The target was a rubrerythrin diiron-binding domain-containing protein, or possibly just one domain of it. The site lay on its helices, where aromatic and other nonpolar side chains sit among charged ones.

Target sequence: MESSSENIDNLLIEAMNAEIKAKEFYIYASEKAQSKAGKKLFKELADFEQNHYDRVKGIIQTRKNGQKVEDIFSSPGIPSVRSEIEGEFEPNKDEVAMVIDLAIKAEKNAQERYLKIAKMLKDEKEKQIFSNLAQDEKNHQRILEDEFYNLSNKGTIIWE

The starting design was a 64-residue minibinder: MTKEELKELIEYLIKNVFGKDSYDDLFFLQFGLENGSDVPYVEKQLIKVIKKRLKKKKKKKKKQ

Co-folded model of the target and the binder:
């Protein structure tokens, strides 16, 4: 697949494939984390990337049929990090911090991809679906940035 | 080095030098390089991974 492709179908396929790779990344990240909080954080992010894969795949199939797309299901909620909750020590903090830093950049990249897709679409419902996907990735980025700070400064992950 | 040269180096290390036991650390760096992490950052982290792996091999060799 060419990196310079402006074909919307190619971008949708790229997004779908990127979600598979992101899910795999988070599965391995959950294995790397040694704390229950760290494992849970990454497993939930992996489930969220599976959700995005399913939504993009469904959109591709619906577009092939010439139908208007609908958001097939809403994203599961990811709780915001709360400063009042004491974090769990992560024994593998240095490696998990590297993983989180890589993930933050990947979430930014995914956000930009979905915004690009939204700009290329003409249907307002389709644009809104992809704008919502971009917002989900922005929320993931914020969660990861907060956890990166906690991990780097306190060695803890705040995730229930 | 270029992004493509770094990608090829990481693939080479996975396949030929460190094997499956080192896979997860190198997999993370490969993923990061393909998904928005810049080359200097990945190079810095790769050096840390290599140094850690070489320390492990030295300890293993001394036990023999």

The binder's second helix laid F27, F28 and F31 against target F25 and its neighbors, while its third helix reached target M98, D101 and L102. Nothing here was measured: every structure and every effect is a prediction. A script chose the binder mutations, and each candidate was built from and compared with the best design so far, called the reference.

## Candidate 1: N35Q and G36N

With N35Q and G36N, the design ranked worse. Binder N35 had rested against target A106, with a hydrogen bond between their backbones. The longer glutamine still touched A106 but hydrogen-bonded to target N109 instead. Binder N36 only grazed target K105, as the glycine had, and binder Y41 lost contact with target L102. Replacing a flexible loop glycine may have strained the backbone, though the two mutations could not be judged separately.

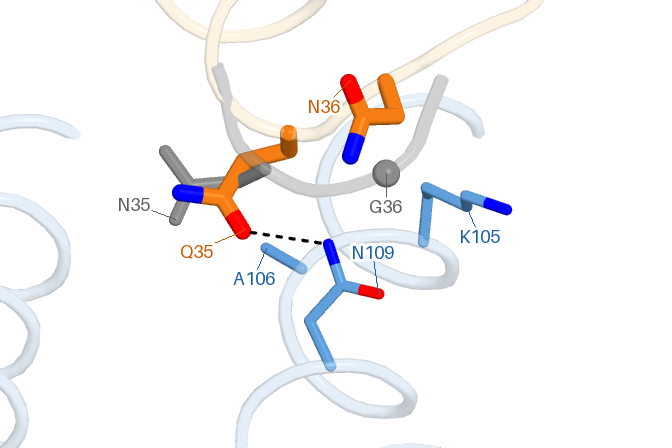
N35Q and G36N near target K105, A106 and N109, with old side chains in gray, new ones in orange and target residues in blue. The close-ups each come from a single predicted structure, whose polar contacts are dashed; the description keeps to bonds found in a majority of the models.

## Candidate 2: F28M, N35R and K52R

The combination of F28M, N35R and K52R was far inferior by the score. Binder F28 had sat among target F25, Y28, A29, K32, M98 and V99, binder N35 beside target A106, and binder K52 in a salt bridge with target E95. The candidate could not be placed reliably, so its contacts were unknown. Trading a rigid central ring for flexible methionine was one possible cause.

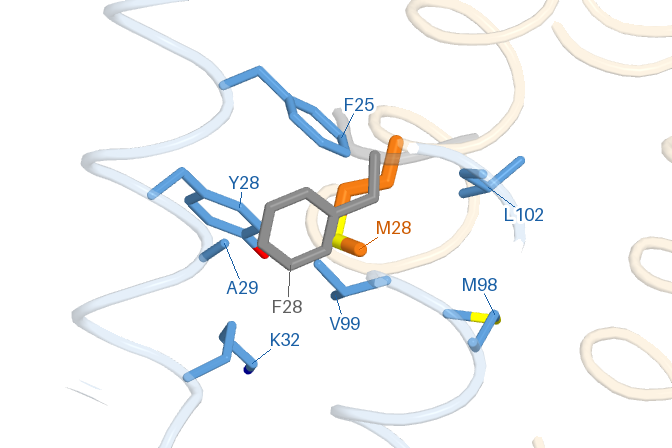
F28M among target F25, Y28, A29, K32, M98, V99 and L102.

## Candidate 3: L29I and Q45F

The predicted effect of L29I with Q45F was negative. Both original binder residues had touched target M98. The new phenylalanine reached target M98 and L102, but the isoleucine made no lasting contact. Binder F28 also lost M98, and binder N35 exchanged its backbone bond with target A106 for a hydrogen bond to target N109. The added nonpolar surface apparently did not make up for the looser fit around M98.

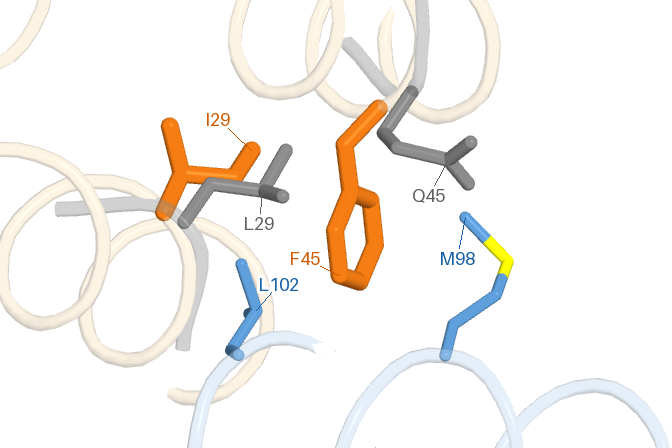
Q45F and L29I beside target M98 and L102.

## Candidate 4: L29Y and Q45N

L29Y and Q45N made the modelled interaction much weaker. Binder Y29 kept the leucine's contact with target M98 and added L102, while the shorter N45 no longer reached M98. Binder K52 also moved away from the like-charged target K32, which should have been harmless. These contacts did not readily explain so large a drop.

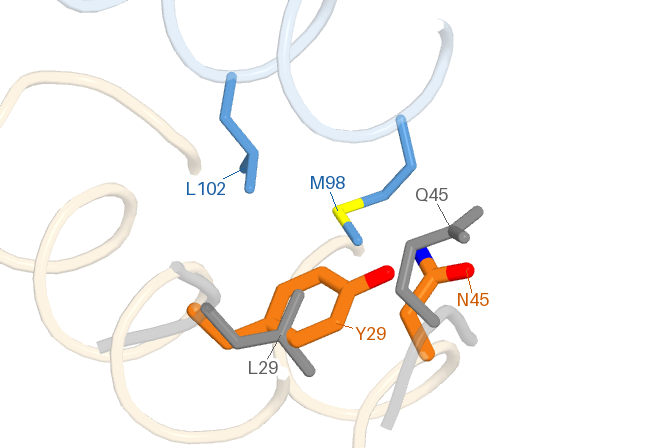
L29Y and Q45N with target M98 and L102.

## Candidate 5: F28Y and Q45R

F28Y together with Q45R ranked far worse. No dependable binding arrangement emerged. Tyrosine added a hydroxyl to a ring that had been surrounded by target F25, A29, M98 and V99, and arginine brought a charge to a position that had touched M98. Either could have been costly, since polar groups give up water when they enter a greasy interface.

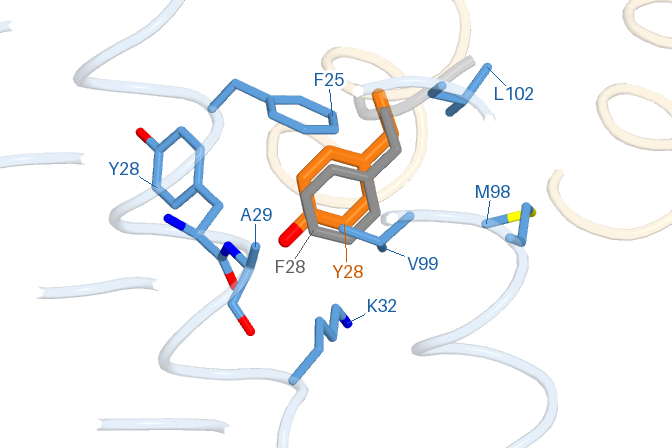
F28Y with target F25, Y28, A29, K32, M98, V99 and L102.

## Candidate 6: Y23M, F27D and N35Q

Y23M, F27D and N35Q were expected to reduce affinity sharply, and the binder's position became uncertain. Binder Y23 had leaned on target Y28, binder F27 on target E24, F25 and Y28, and binder N35 on target A106. The mutations removed both rings and put an acid where it could have repelled target E24, a plausible reason for the decline.

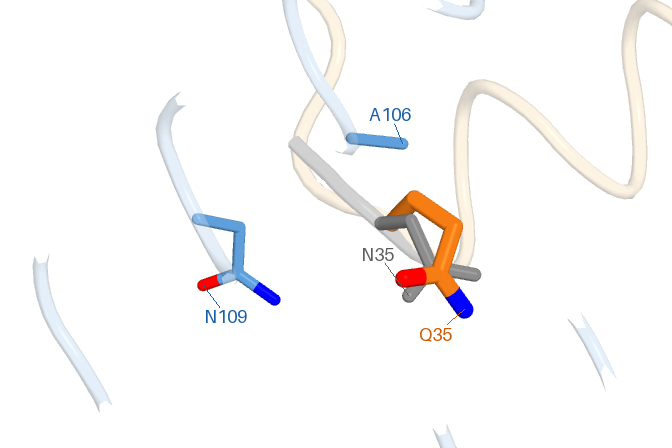
N35Q next to target A106 and N109.

## Candidate 7: D24Q, F27W and F31M

After D24Q, F27W and F31M, the modelled interaction was far weaker, with no trustworthy placement on the target. Glutamine lacked the charge behind binder D24's salt bridge to target K32, and tryptophan enlarged the ring lying on target F25 and Y28. Methionine replaced the flat face that binder F31 had presented to target K21, A22, F25 and A106. Any of these could have contributed.

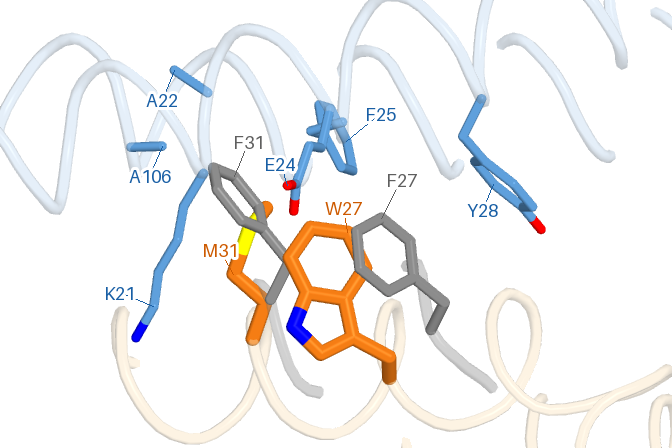
F27W and F31M with target K21, A22, E24, F25, Y28 and A106.

## Candidate 8: F27W, F31Y and Y41H

The candidate carrying F27W, F31Y and Y41H was inferior by the score. Binder W27 and Y31 touched the same target residues as the phenylalanines had. Binder H41 preserved the hydrogen bond to target D101 but lost the tyrosine's snug contact with D101 and L102. Binder D24's salt bridge to target K32 and binder L29's contact with target M98 also disappeared, suggesting a looser overall fit.

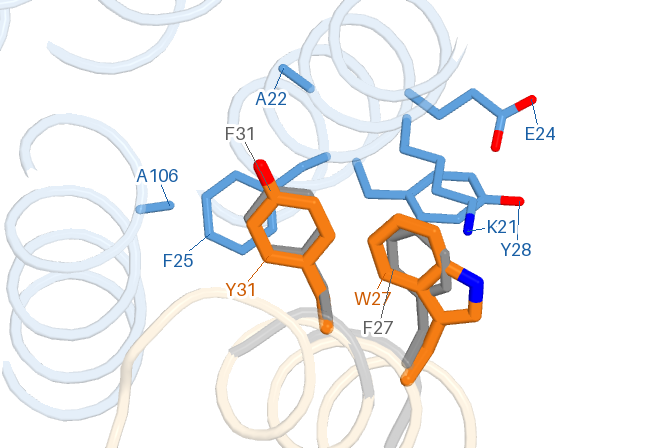
F31Y and F27W against target K21, A22, E24, F25, Y28 and A106.

## Candidate 9: D24H, F31Y and K63N

D24H, F31Y and K63N ranked better, and this candidate became the reference. Binder H24 gave up the aspartate's salt bridge with target K32 and settled against target Y28. Binder Y31 kept the old contacts with target K21, A22, F25 and A106, while binder position 63 stayed off the interface. Ring-to-ring contact may have been worth more than the salt bridge, but no mutation could be credited alone.

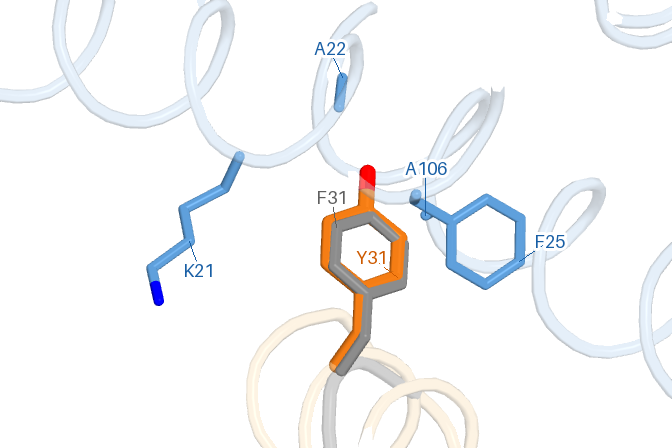
F31Y beside target K21, A22, F25 and A106.

## Candidate 10: F28Y and G36W

The predicted effect of F28Y and G36W was strongly negative, and the complex could not be modelled with confidence. A hydroxyl was again added to the ring that had faced target F25, M98 and V99. Meanwhile, the bulkiest side chain replaced a binder loop glycine that had only brushed target K105, possibly distorting the turn.

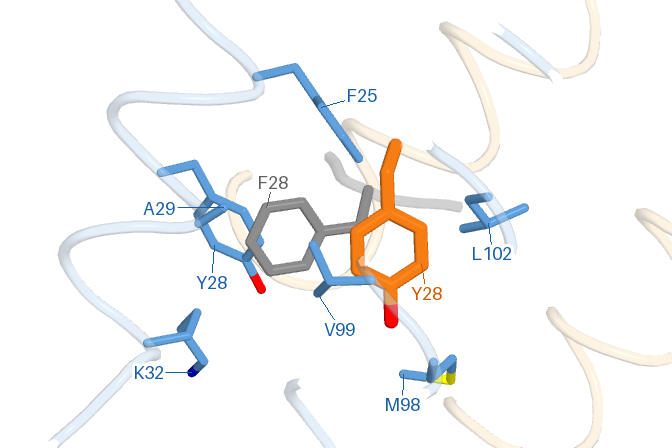
F28Y amid target F25, Y28, A29, K32, M98, V99 and L102.

## Candidate 11: F27L, Y31K and Y41F

With F27L, Y31K and Y41F, the design ranked far below the reference and had no reliable docked position. The binder lost both rings that had flanked its F28 on target F25, along with the hydroxyl that had bonded to target D101. Lysine at binder position 31 might also have been repelled by target K21.

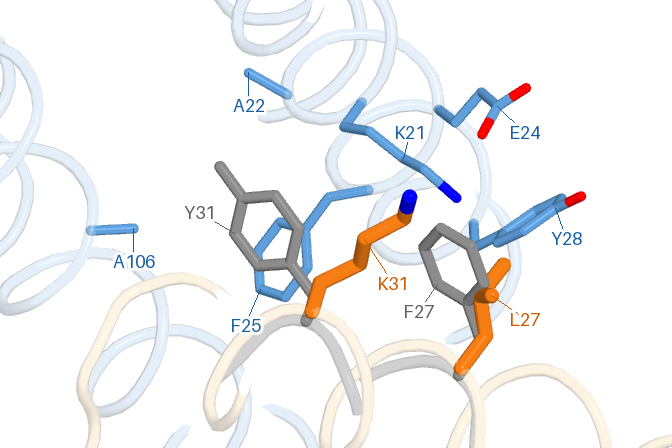
Y31K and F27L, laid onto the earlier design's pose, with target K21, A22, E24, F25, Y28 and A106.

## Candidate 12: Y23I, Y31M and Y41F

Y23I, Y31M and Y41F weakened the modelled interaction greatly, leaving the new contacts unresolved. Isoleucine replaced a ring that had met target Y28, methionine replaced the ring over target A22 and A106, and phenylalanine could not hydrogen-bond to target D101. All were nonpolar, which suggested that greasiness alone was not enough here.

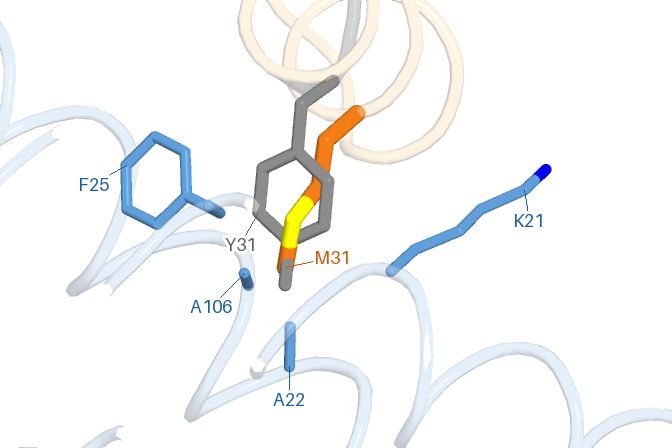
Y31M near target K21, A22, F25 and A106.

## Candidate 13: Y23W, H24V and Y31M

Y23W, H24V and Y31M were expected to reduce affinity substantially. Binder Y23 and H24 had both touched target Y28; one grew, and the other shrank to a side chain that favors helices poorly. As in every candidate with methionine at binder position 31, no convincing complex was found. That hinted at a need for a ring against target F25 and A106, although methionine was never tested alone.

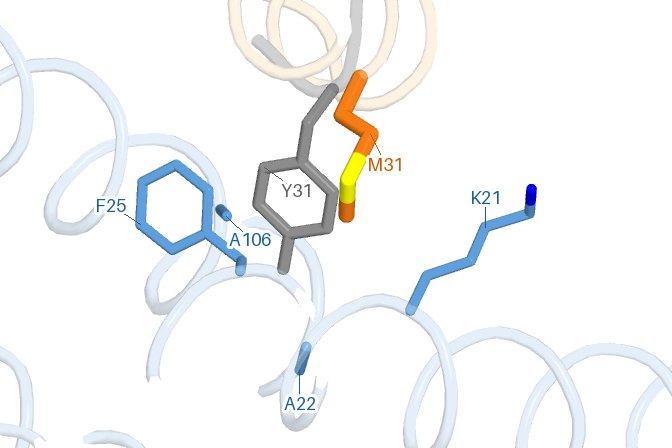
Y31M with target K21, A22, F25 and A106.

## Candidate 14: F28Y and Y41D

F28Y paired with Y41D was far inferior by the score. Binder Y28 still touched target F25 and Y28 and gained L102, but lost A29, K32, M98 and V99. Binder D41 dropped the tyrosine's contacts with target D101 and L102, perhaps repelled by D101.

The rest of the interface shifted too. Binder Y23 and F27 left target Y28, and binder D25 lost its salt bridge to target K32. New links from binder Y23, Y31 and E34 to target E24, L102 and K21, respectively, did not compensate. One reading was that tyrosine could not sit where binder F28 had, consistent with both earlier F28Y candidates.

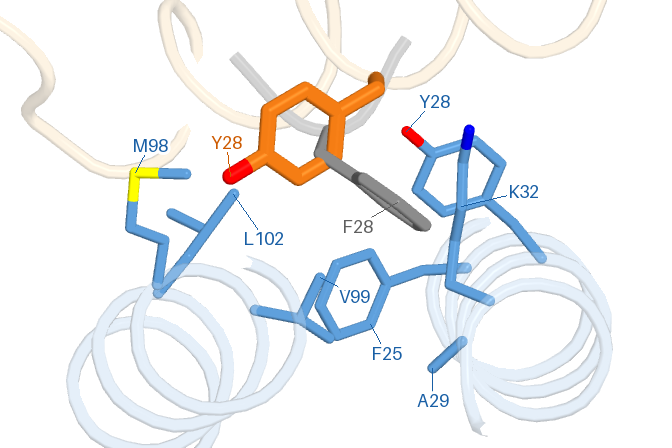
F28Y shown with target F25, Y28, A29, K32, M98, V99 and L102.

## Candidate 15: F28I and Q45N

F28I and Q45N strengthened the modelled interaction, and both were carried into the new reference. Binder I28 retained target F25, Y28, K32 and V99 while letting go of A29 and M98. Binder N45 touched M98 as the glutamine had, unlike in candidate 4. Binder E34 gained a salt bridge with target K21, and binder Y41 exchanged its hydrogen bond to target D101 for contact with M98. A compact, branched side chain at binder position 28 may have let the helices settle better, though its share of the gain was unknown.

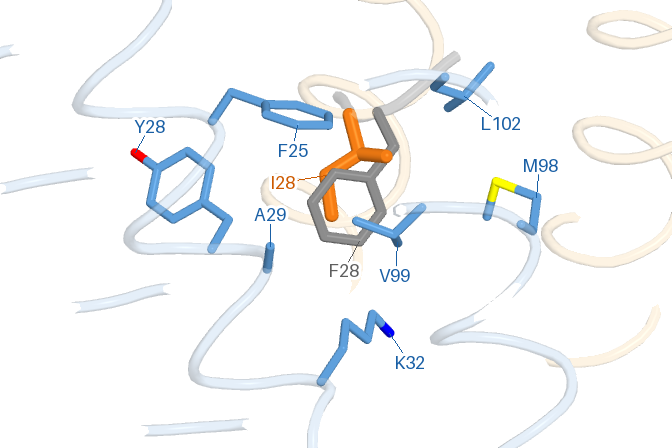
F28I among target F25, Y28, A29, K32, M98, V99 and L102.

## Candidate 16: S22I, K56Q and K59E

The predicted effect of S22I, K56Q and K59E was positive, and this candidate replaced the reference. None of these binder positions touched the target consistently before or after, so contacts did not explain the gain. Thinning the crowded positive charge of the lysine-rich tail might have steadied the binder's third helix.

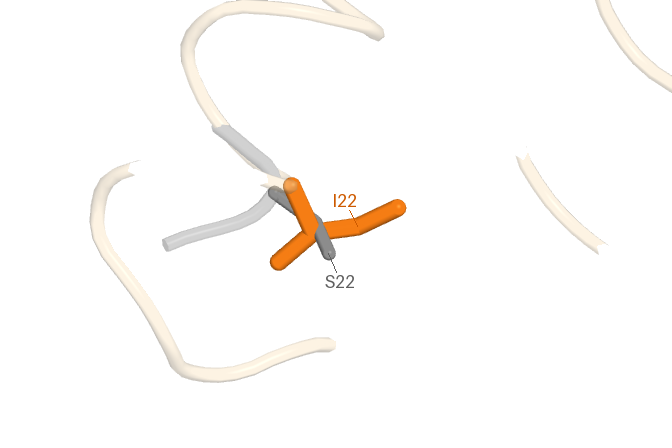
S22I, with no target residue close enough to be drawn.

## The final design

Candidate 16 was the best overall, ranking far better than the start, with a confidently predicted interface. It carried S22I, D24H, F28I, F31Y, Q45N, K56Q, K59E and K63N.

Final sequence: MTKEELKELIEYLIKNVFGKDIYHDLFILQYGLENGSDVPYVEKNLIKVIKKRLKQKKEKKKNQ

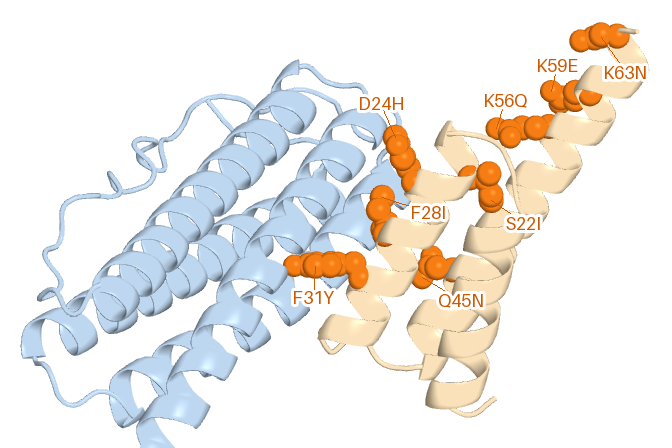
The final complex, with the target in pale blue, the binder in pale orange and side chains that differ from the start as orange spheres.

## What the target wants

The predictions favored a largely nonpolar center on target F25 and Y28. That meant phenylalanine at binder position 27, isoleucine or phenylalanine at 28, and tyrosine or phenylalanine at 31, with binder Y23 and H24 also lying against target Y28. Binder L29, Y41 and N45 covered target M98, and Y41 extended to target D101 and L102.

Around this center, the final model had salt bridges from binder D25, E34 and K52 to target K32, K21 and E95, respectively. It also had hydrogen bonds from binder H24 to target E31 and from binder N35 to target N109. Some polar links appeared expendable, since designs improved while losing the binder's D24 salt bridge and Y41 hydrogen bond.

The predictions disfavored tyrosine or methionine at binder position 28, nonaromatic residues at 27 or 31, and the replacements tried for binder Y23, L29, N35, G36 and Y41. Because mutations always came in groups, these preferences remained inferences, best supported where a pattern recurred, as with tyrosine at 28 and methionine at 31.